The target was this IrrE N-terminal-like domain-containing protein from Bacteroidota, possibly one domain of a longer chain: MTKTIKNGQELAQAVVEQYGTTDPFLLAELAGIKVDYARWHPLSWGEYDSRSRSICLNLNAPIPLTEVLGHELGHYFAGEMMGRKCKRDEELIAGDFVQQLQFYCLSSNG
The binder was a nanobody, numbered here sequentially along its chain, and this was the first baseline: QVQLVESGGGSVQAGGSLRLSCAASGSISDFRSLGWFRQAPGKEREGVAALHLSYSAPYYADSVKGRFTVSLDNAKNTVYLQMNSLKPEDTALYYCAAKRRRLYYDSGSSGIDYWGQGTQVTVSA

Predicted starting complex, target first:
């Protein structure tokens, strides 16, 4: 069975199957993405820099940094595994991606 | 190209309320996040409240938590700031700001893409 990845839920499934974890920090490590921290304005809680292959997390974010990192990884993996499909939906895909990772974590803990 | 237009500023006595509006030209789906900043005389511009369109929780500065509420009307492409229990220290020029949605993932910008003209809020003791 071969399936084209069509949404953030399927993206999360593919990523977890490939890397064997739902932990965003471990996913970043395994994907070779450096995680940095800083404080800046509140319109951005995380930023990816493809030149340095790093994600910077805003310590001022009002939600857990694991969720912010999961969201930014959703953007990264969408680009890697879905290409230029439905670019206007990428923010939705990233949001669904992190929600699906959280669902797997809760389901595996029972 | 994209314009952000604020309205709703004015003068009010301490303890009063104001509601600011920020109408965006184009579609809200073109943005990753929208929010409000303010700048008081002699001070640096500071973030007040923000919405990220993919997250469930808004951001609020500590000085306004419990008094201000940011919200969005997708049908009207408008973001609001409800300001209750206003204090003289809330006196400032309030700006709407937004970041663009990225069309594909590459190096992000930490800067803000669009600013409104600002609307004055003055709170008398």
């Amino acid at each position: 069975m071969t399936k084209t990845i069509k949404n953030g839920q399927e993206l999360a499934q593919a990523v977890v199957e490939q890397y064997g974890t739902t932990d965003p920090f471990l996913l970043a490590e395994l994907a070779g993405i450096k995680v940095d921290y800083a404080r800046w304005h509140p319109l951005s809680w995380g930023e990816y820099d493809s030149r340095s292959r790093s994600i910077c997390l805003n310590l001022n974010a009002p939600i857990p940094l694991t969720e912010v990192l999961g969201h930014e990884l959703g953007h990264y993996f969408a680009g890697e595994m879905m290409g230029r499909k439905c670019k206007r939906d990428e923010e939705l895909i990233a949001g669904d991606f992190v929600q699906q990772l959280q669902f797997y974590c809760l389901s595996s803990n029972g | 190209q994209v314009q952000l237009v604020e309205s709703g500023g004015g003068s009010v006595q301490a303890g009063g309320s104001l509601r600011l509006s920020c109408a965006a030209s184009g579609s809200i789906s073109d943005f990753r996040s929208l929010g409000w900043f303010r700048q008081a005389p002699g001070k640096e511009r500071e973030g007040v409240a923000a919405l990220h369109l993919s997250y469930s929780a808004p951001y609020y500065a500590d000085s306004v938590k419990g008094r201000f509420t940011v919200s969005l009307d997708n049908a009207k492409n408008t973001v609001y700031l409800q300001m209750n229990s206003l204090k003289p220290e809330d006196t400032a020029l309030y700006y709407c700001a937004a970041k663009r949605r990225r069309l594909y993932y590459d190096s992000g910008s930490s800067g803000i893409d669009y600013w409104g003209q600002g609307t004055q809020v003055t709170v008398s003791a």

Start with the site. On the target, a loop from Trp40 to Trp45 offered a mostly greasy surface, with Pro62, Ile63 and Val68 close by. Around it sat acidic residues, Glu47, Asp49, Glu72 and Glu91, and a basic patch, Arg84, Lys87 and Arg88. The binder covered this with all three CDRs and framework Phe37. Everything I describe, contacts and outcomes alike, was read from computed models of the complex and their interface scores; nothing was measured.

The first mutant was S29G. In CDR1, Ser29 only grazed the target's Arg88. S29G yielded a binder predicted to grip the target about as firmly as the baseline, which therefore stood. Gly29 had no steady contact, and Arg101 of the binder lost its packing on Arg88. So little rested on Ser29 that its loss probably cost little.

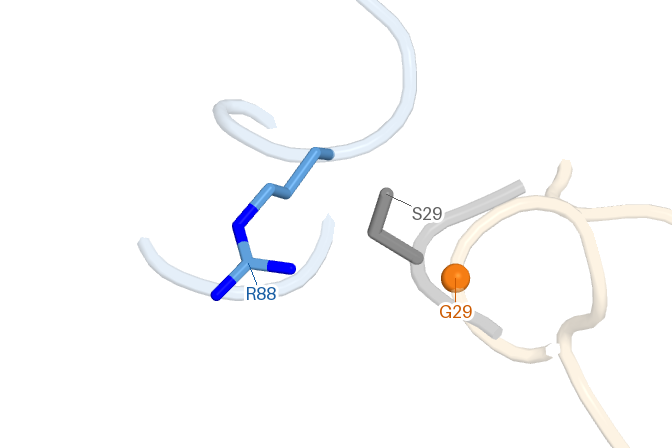
S29G beside the target's Arg88, with the old side chain in gray, the new one in orange and the target in blue. Throughout, dashed lines are the polar contacts of just the one model drawn; a bond that most other predictions lack is treated as absent in the text.

Next came A50R/S109E. Ala50, in CDR2, packed on the target's Pro42; Ser109, in CDR3, lightly touched Glu47. The double mutant showed far poorer predicted binding, and the baseline stayed. The model could not place this binder convincingly, so there were no new contacts to read. A long charged side chain beside proline, or a glutamate near Glu47, could each have hurt; the pair doesn't say which.

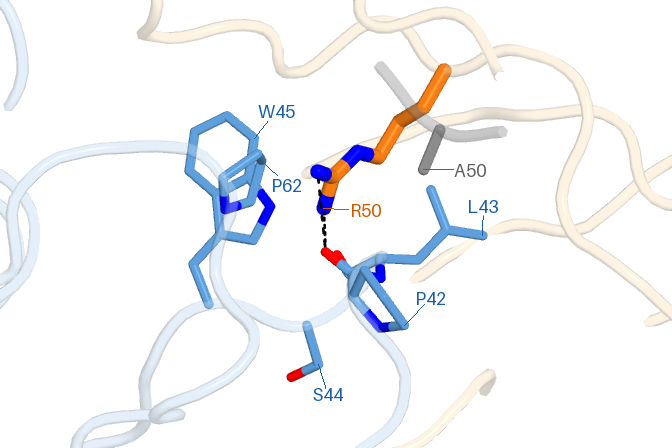
A50R near the target's Pro42, Leu43, Ser44, Trp45 and Pro62.

Then R32L/S109K. Arg32, in CDR1, formed salt bridges with the target's Glu72 and Glu91 and a hydrogen bond to the backbone of Gly46. Ser109 again just brushed Glu47. Relative to the baseline, the two substitutions seemed, in the prediction, to strongly disfavor complex formation, and neither was kept. Again no trustworthy pose emerged. Leucine cannot pair with glutamates, which may well be the reason, though S109K came along with it.

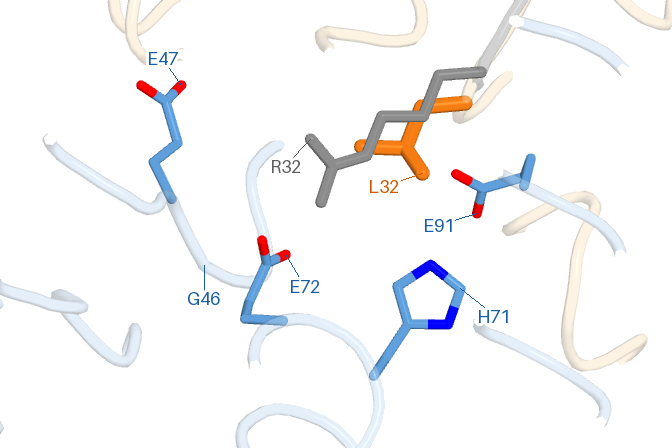
R32L among the target's Gly46, Glu47, His71, Glu72 and Glu91.

Y55R/Y59M changed two CDR2 tyrosines. Tyr55 packed on the target's Trp45, Ile63 and His71, and Tyr59 on Pro42 and Pro62. Judged against the baseline, this mutant's modelled hold on the target was far looser, so both tyrosines stayed. The binding pose was lost from the prediction. Two aromatic contacts went at once, a plausible cause, but the shares can't be split.

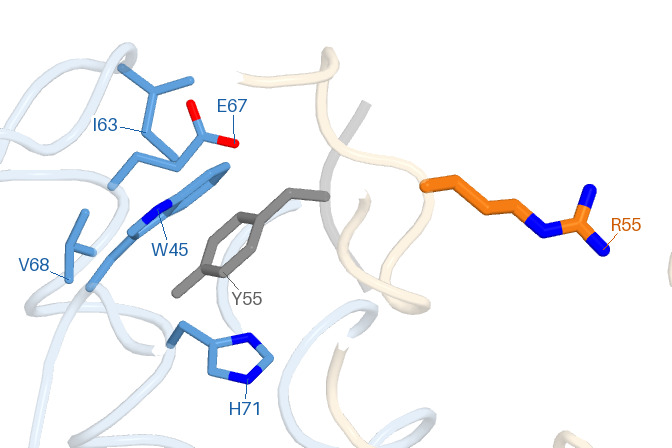
Y55R, laid onto the earlier design's pose, near the target's Trp45, Ile63, Glu67, Val68 and His71.

L103S was a single substitution in CDR3, where Leu103 packed on the target's Lys87. This binder was predicted to bind more strongly than the baseline, and L103S was carried forward. Ser103 still packed on Lys87, while the binder's Tyr104 gained packing and a hydrogen bond with Glu80. Arg32 picked up a salt bridge with Glu47 but lost the one with Glu91. A small polar side chain may simply suit this charged spot better than leucine.

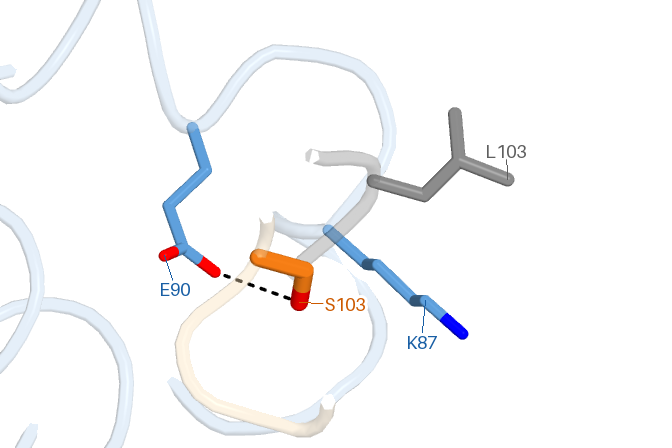
L103S near the target's Lys87 and Glu90, with the old binder laid onto the new pose.

On that baseline came A50V/P58L/I112V. Ala50 packed on Pro42, Pro58 in CDR2 grazed Pro62, and Ile112 in CDR3 packed on His41 and Leu43. The triple mutant yielded a binder predicted to grip the target more firmly than the baseline, and all three were carried forward. Val50 now reached Leu43 as well as Pro42, Leu58 lightly touched Trp45 and Pro62, and Val112 kept its predecessor's contacts. Tyr55 gained packing on Val68 and a hydrogen bond to Glu72. Extra nonpolar contact at position 50 is a likely contributor, but the three weren't separated.

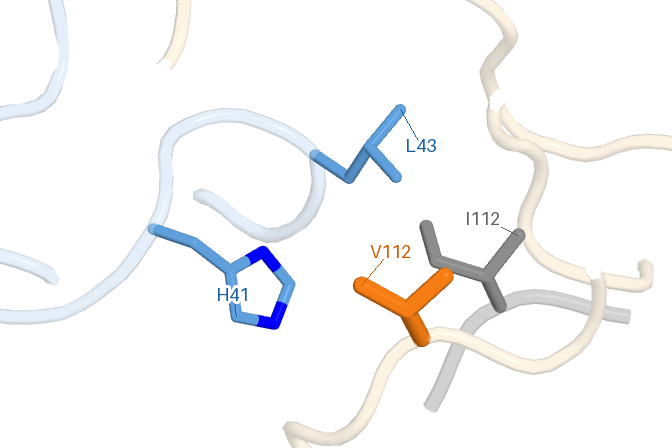
I112V against the target's His41 and Leu43.

S33R/S54M/L58F followed. Ser33, in CDR1, packed on Leu43 and hydrogen-bonded to its backbone; Ser54, in CDR2, hydrogen-bonded to Glu91; Leu58 made only light contact with Trp45 and Pro62. This mutant showed far poorer predicted binding, and the baseline held. No reliable pose was left to inspect. Methionine's side chain can't replace serine's hydrogen bond to Glu91, which may have mattered, but three substitutions share the blame.

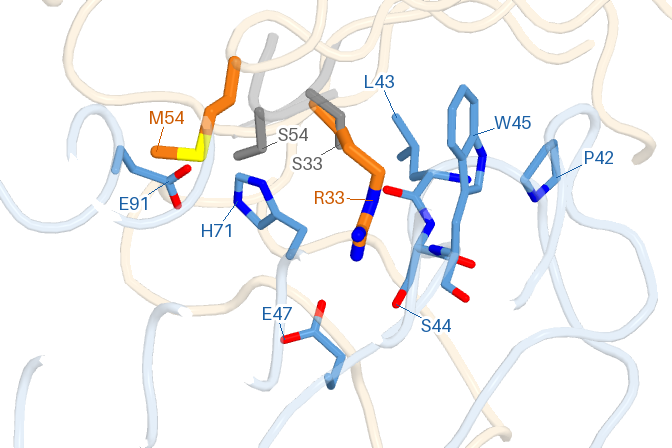
S33R and S54M, laid onto the earlier design's pose, near the target's Pro42, Leu43, Ser44, Trp45, Glu47, His71 and Glu91.

R101L/G108S came next, both in CDR3. Arg101 had only a slight contact with Glu91, and Gly108 only slight ones with Glu47, Tyr48 and Asp49. Relative to the baseline, the pair seemed to favor complex formation in the prediction, and both were carried forward. Leu101 packed on Lys87, Arg88 and Glu91; Ser108 packed on Asp49; and the binder's Asp106 gained a salt bridge with Lys87. Tyr105 lost several contacts. Removing a positive charge from beside Lys87 and Arg88 may have helped, though G108S can't be ruled out as the source.

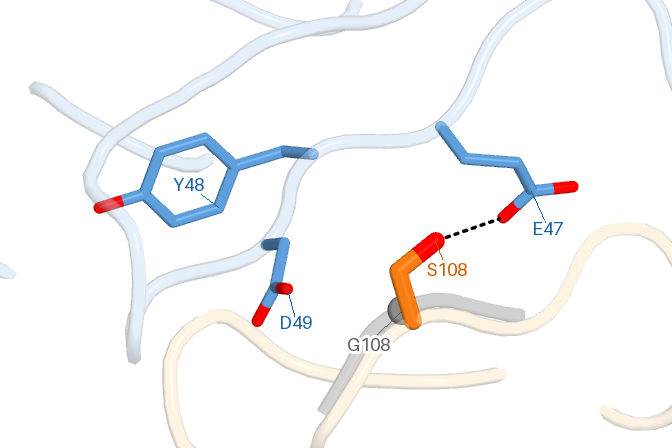
G108S near the target's Glu47, Tyr48 and Asp49.

In D30A/V50T, Asp30 of CDR1 formed a salt bridge with the target's Arg88, and Val50 packed on Pro42 and Leu43. Judged against the baseline, this mutant's predicted hold was looser, and neither substitution was kept. Ala30 had no steady contact. Thr50 kept the packing and added a hydrogen bond to the backbone of Pro42. The missing Asp30 salt bridge is the plainest candidate, but Tyr55 also lost two hydrogen bonds, and the pair was never split.

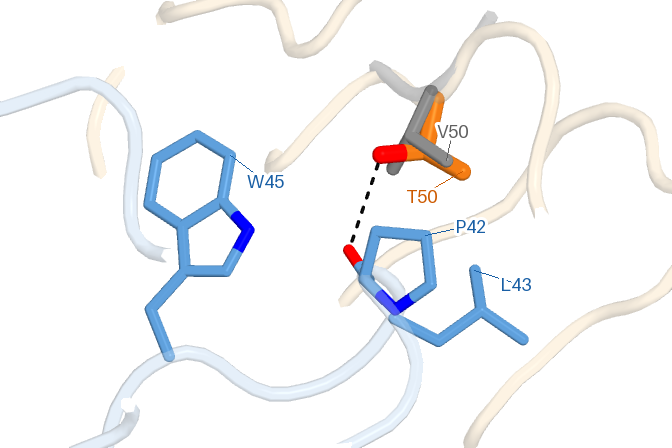
V50T near the target's Pro42, Leu43 and Trp45.

L58V was tested alone, at a side chain that only grazed Trp45 and Pro62. This binder was predicted to bind about as strongly as the baseline, which stayed as it was. Val58 made the same light contacts. Arg32 lost its salt bridge with Glu47, while Tyr105 and Asp106 gained backbone hydrogen bonds to Ser50. One small greasy residue for another at the edge would be expected to change little.

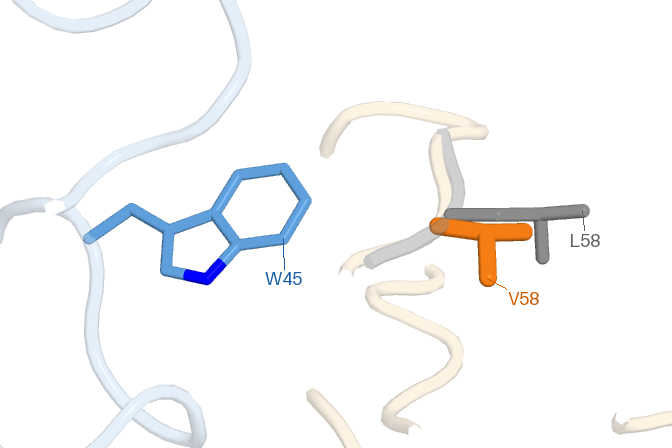
L58V beside the target's Trp45.

A97Y/Y105Q/S108H put three substitutions into CDR3. Ala97 lightly touched Leu43, Tyr105 packed on Arg84, and Ser108 packed on Asp49. The mutant yielded a binder predicted to grip the target far less firmly than the baseline, and none was kept. The model gave no pose worth interpreting. Tyrosine and histidine are much bulkier than the residues they replaced, so crowding is possible, but nothing here isolates it.

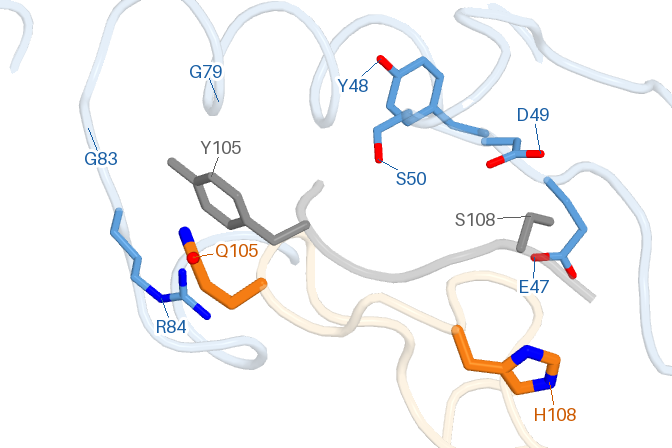
S108H and Y105Q, laid onto the earlier design's pose, near the target's Glu47, Tyr48, Asp49, Ser50, Gly79, Gly83 and Arg84.

Y104G removed a busy CDR3 side chain. Tyr104 packed on the target's Tyr48, His75, Tyr76, Gly79 and Glu80, and hydrogen-bonded to Glu80. Yet the mutant showed essentially unchanged predicted binding, and the baseline stood. Gly104 kept only a backbone hydrogen bond to Glu90, and salt bridges from Arg32 to Glu47 and Asp106 to Lys87 disappeared too. The contacts don't explain this result.

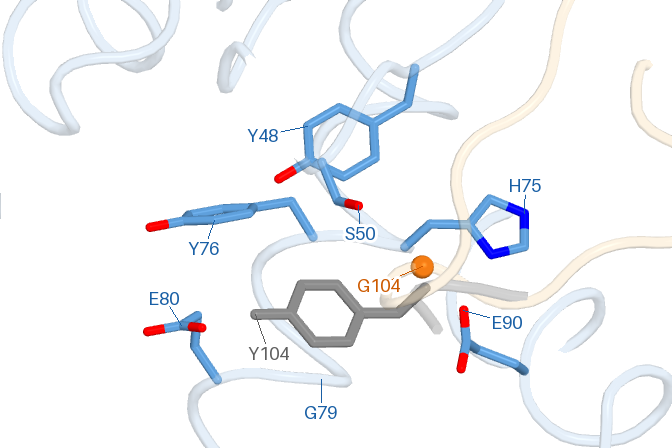
Y104G near the target's Tyr48, Ser50, His75, Tyr76, Gly79, Glu80 and Glu90.

A98V sat in CDR3, where Ala98 made slight contact with Leu43. Relative to the baseline, it seemed to leave predicted complex formation about the same, and it was not carried forward. Val98 touched Leu43 just as lightly. Both residues are small and nonpolar, which fits.

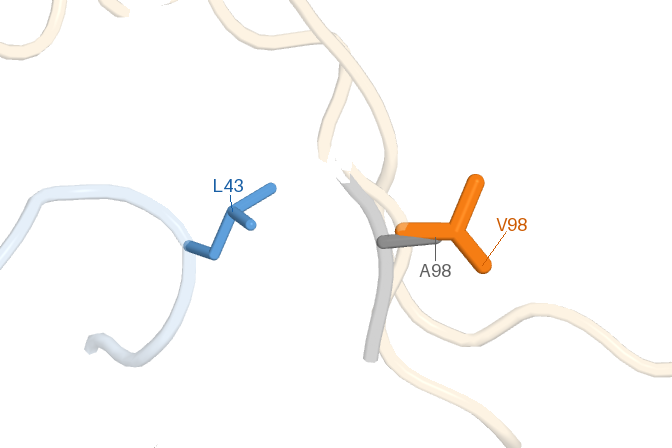
A98V beside the target's Leu43.

R102K changed a CDR3 arginine that lightly touched His75, Lys87 and Glu91. Judged against the baseline, the mutant's modelled hold was neither clearly firmer nor looser, so Arg102 stayed. Lys102 kept those contacts and grazed Glu47 as well. The positive charge was preserved, probably why little changed.

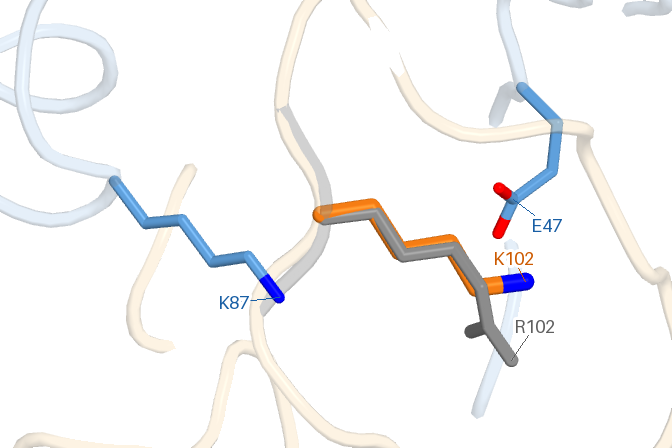
R102K near the target's Glu47 and Lys87.

V50A/L58P/S108G altered three positions. Val50 packed on Pro42 and Leu43, Leu58 grazed Trp45 and Pro62, and Ser108 packed on Asp49. This binder was predicted to bind more weakly than the baseline, which was retained. Ala50 kept Pro42 but lost Leu43, Pro58 touched only Pro62, and Gly108 made a backbone hydrogen bond to Asp49. Less nonpolar contact at position 50 may have contributed, with the other two changes mixed in.

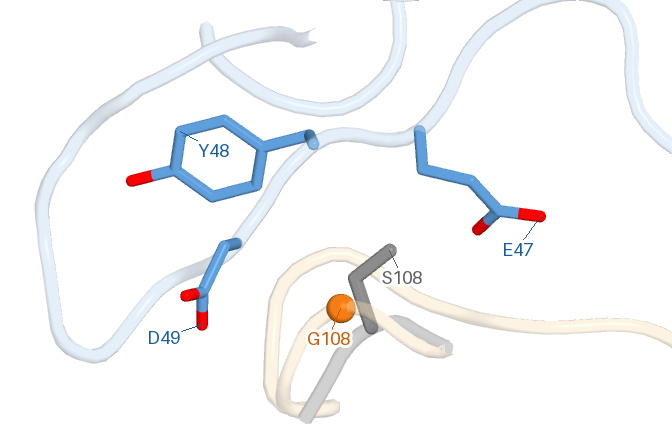
S108G near the target's Glu47, Tyr48 and Asp49.

Y55I took Tyr55 by itself. It packed on Trp45, Ile63, Val68 and His71, and hydrogen-bonded to Glu72 and the backbone of Gly46. The mutant yielded a binder predicted to grip the target far less firmly than the baseline, and Tyr55 was kept. Ile55 still packed on Trp45 and His71, but the other contacts were gone. Isoleucine has neither the ring nor the hydroxyl, a likely reason for the drop.

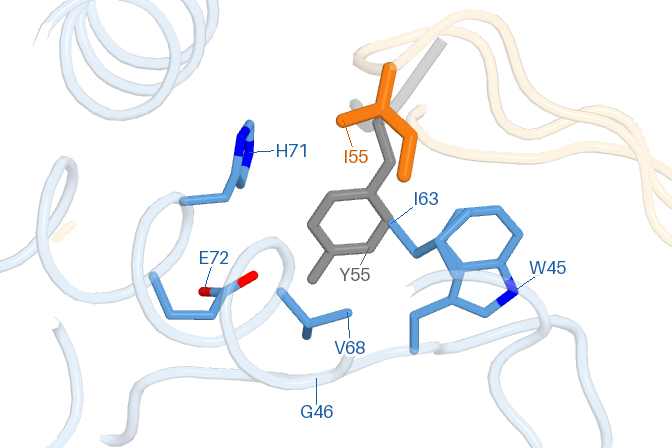
Y55I near the target's Trp45, Gly46, Ile63, Val68, His71 and Glu72.

That left the baseline carrying A50V, P58L, R101L, L103S, G108S and I112V as the best design overall, predicted to bind far better than the start: QVQLVESGGGSVQAGGSLRLSCAASGSISDFRSLGWFRQAPGKEREGVAVLHLSYSALYYADSVKGRFTVSLDNAKNTVYLQMNSLKPEDTALYYCAAKRLRSYYDSSSSGVDYWGQGTQVTVSA

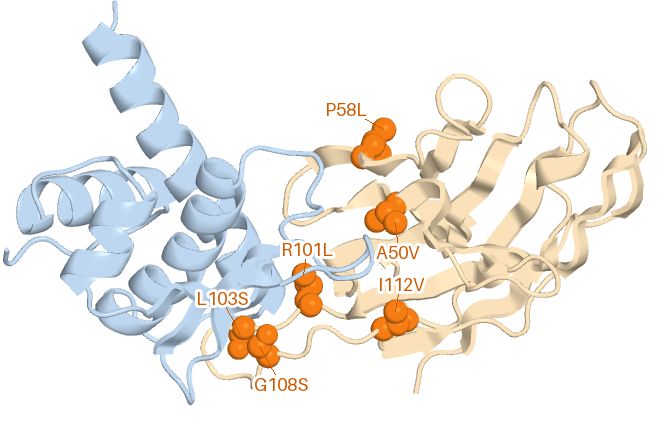
The whole final complex, target in pale blue and binder in pale orange, with the side chains that differ from the start as orange spheres.

So what does this target want from a binder, as far as the predictions go? They most clearly favor tyrosine at 55, an aromatic ring with a hydroxyl set among Trp45, Ile63, Val68, His71 and Glu72. They also favor keeping arginine at 32, facing the acidic residues, though its only test came with a second change. Its bridge to Glu47 looked dispensable, since several mutants lost it and held level. At 50, a small nonpolar side chain against Pro42 and Leu43 looks best, valine over alanine, and a long charged one looks risky. At 103, serine beat leucine on its own. Leucine at 101 and serine at 108 look favorable as a pair, and Asp30 opposite Arg88 seems worth keeping. Positions 29, 98 and 102 tolerated the mild changes tried, and 58 accepted valine. Tyr104 is the caution: many contacts, yet no predicted cost when they went. Avoid giving up the Tyr55 contacts, and be wary of bulky substitutions at the small CDR3 positions 97 and 108, where the evidence is only a combined failure.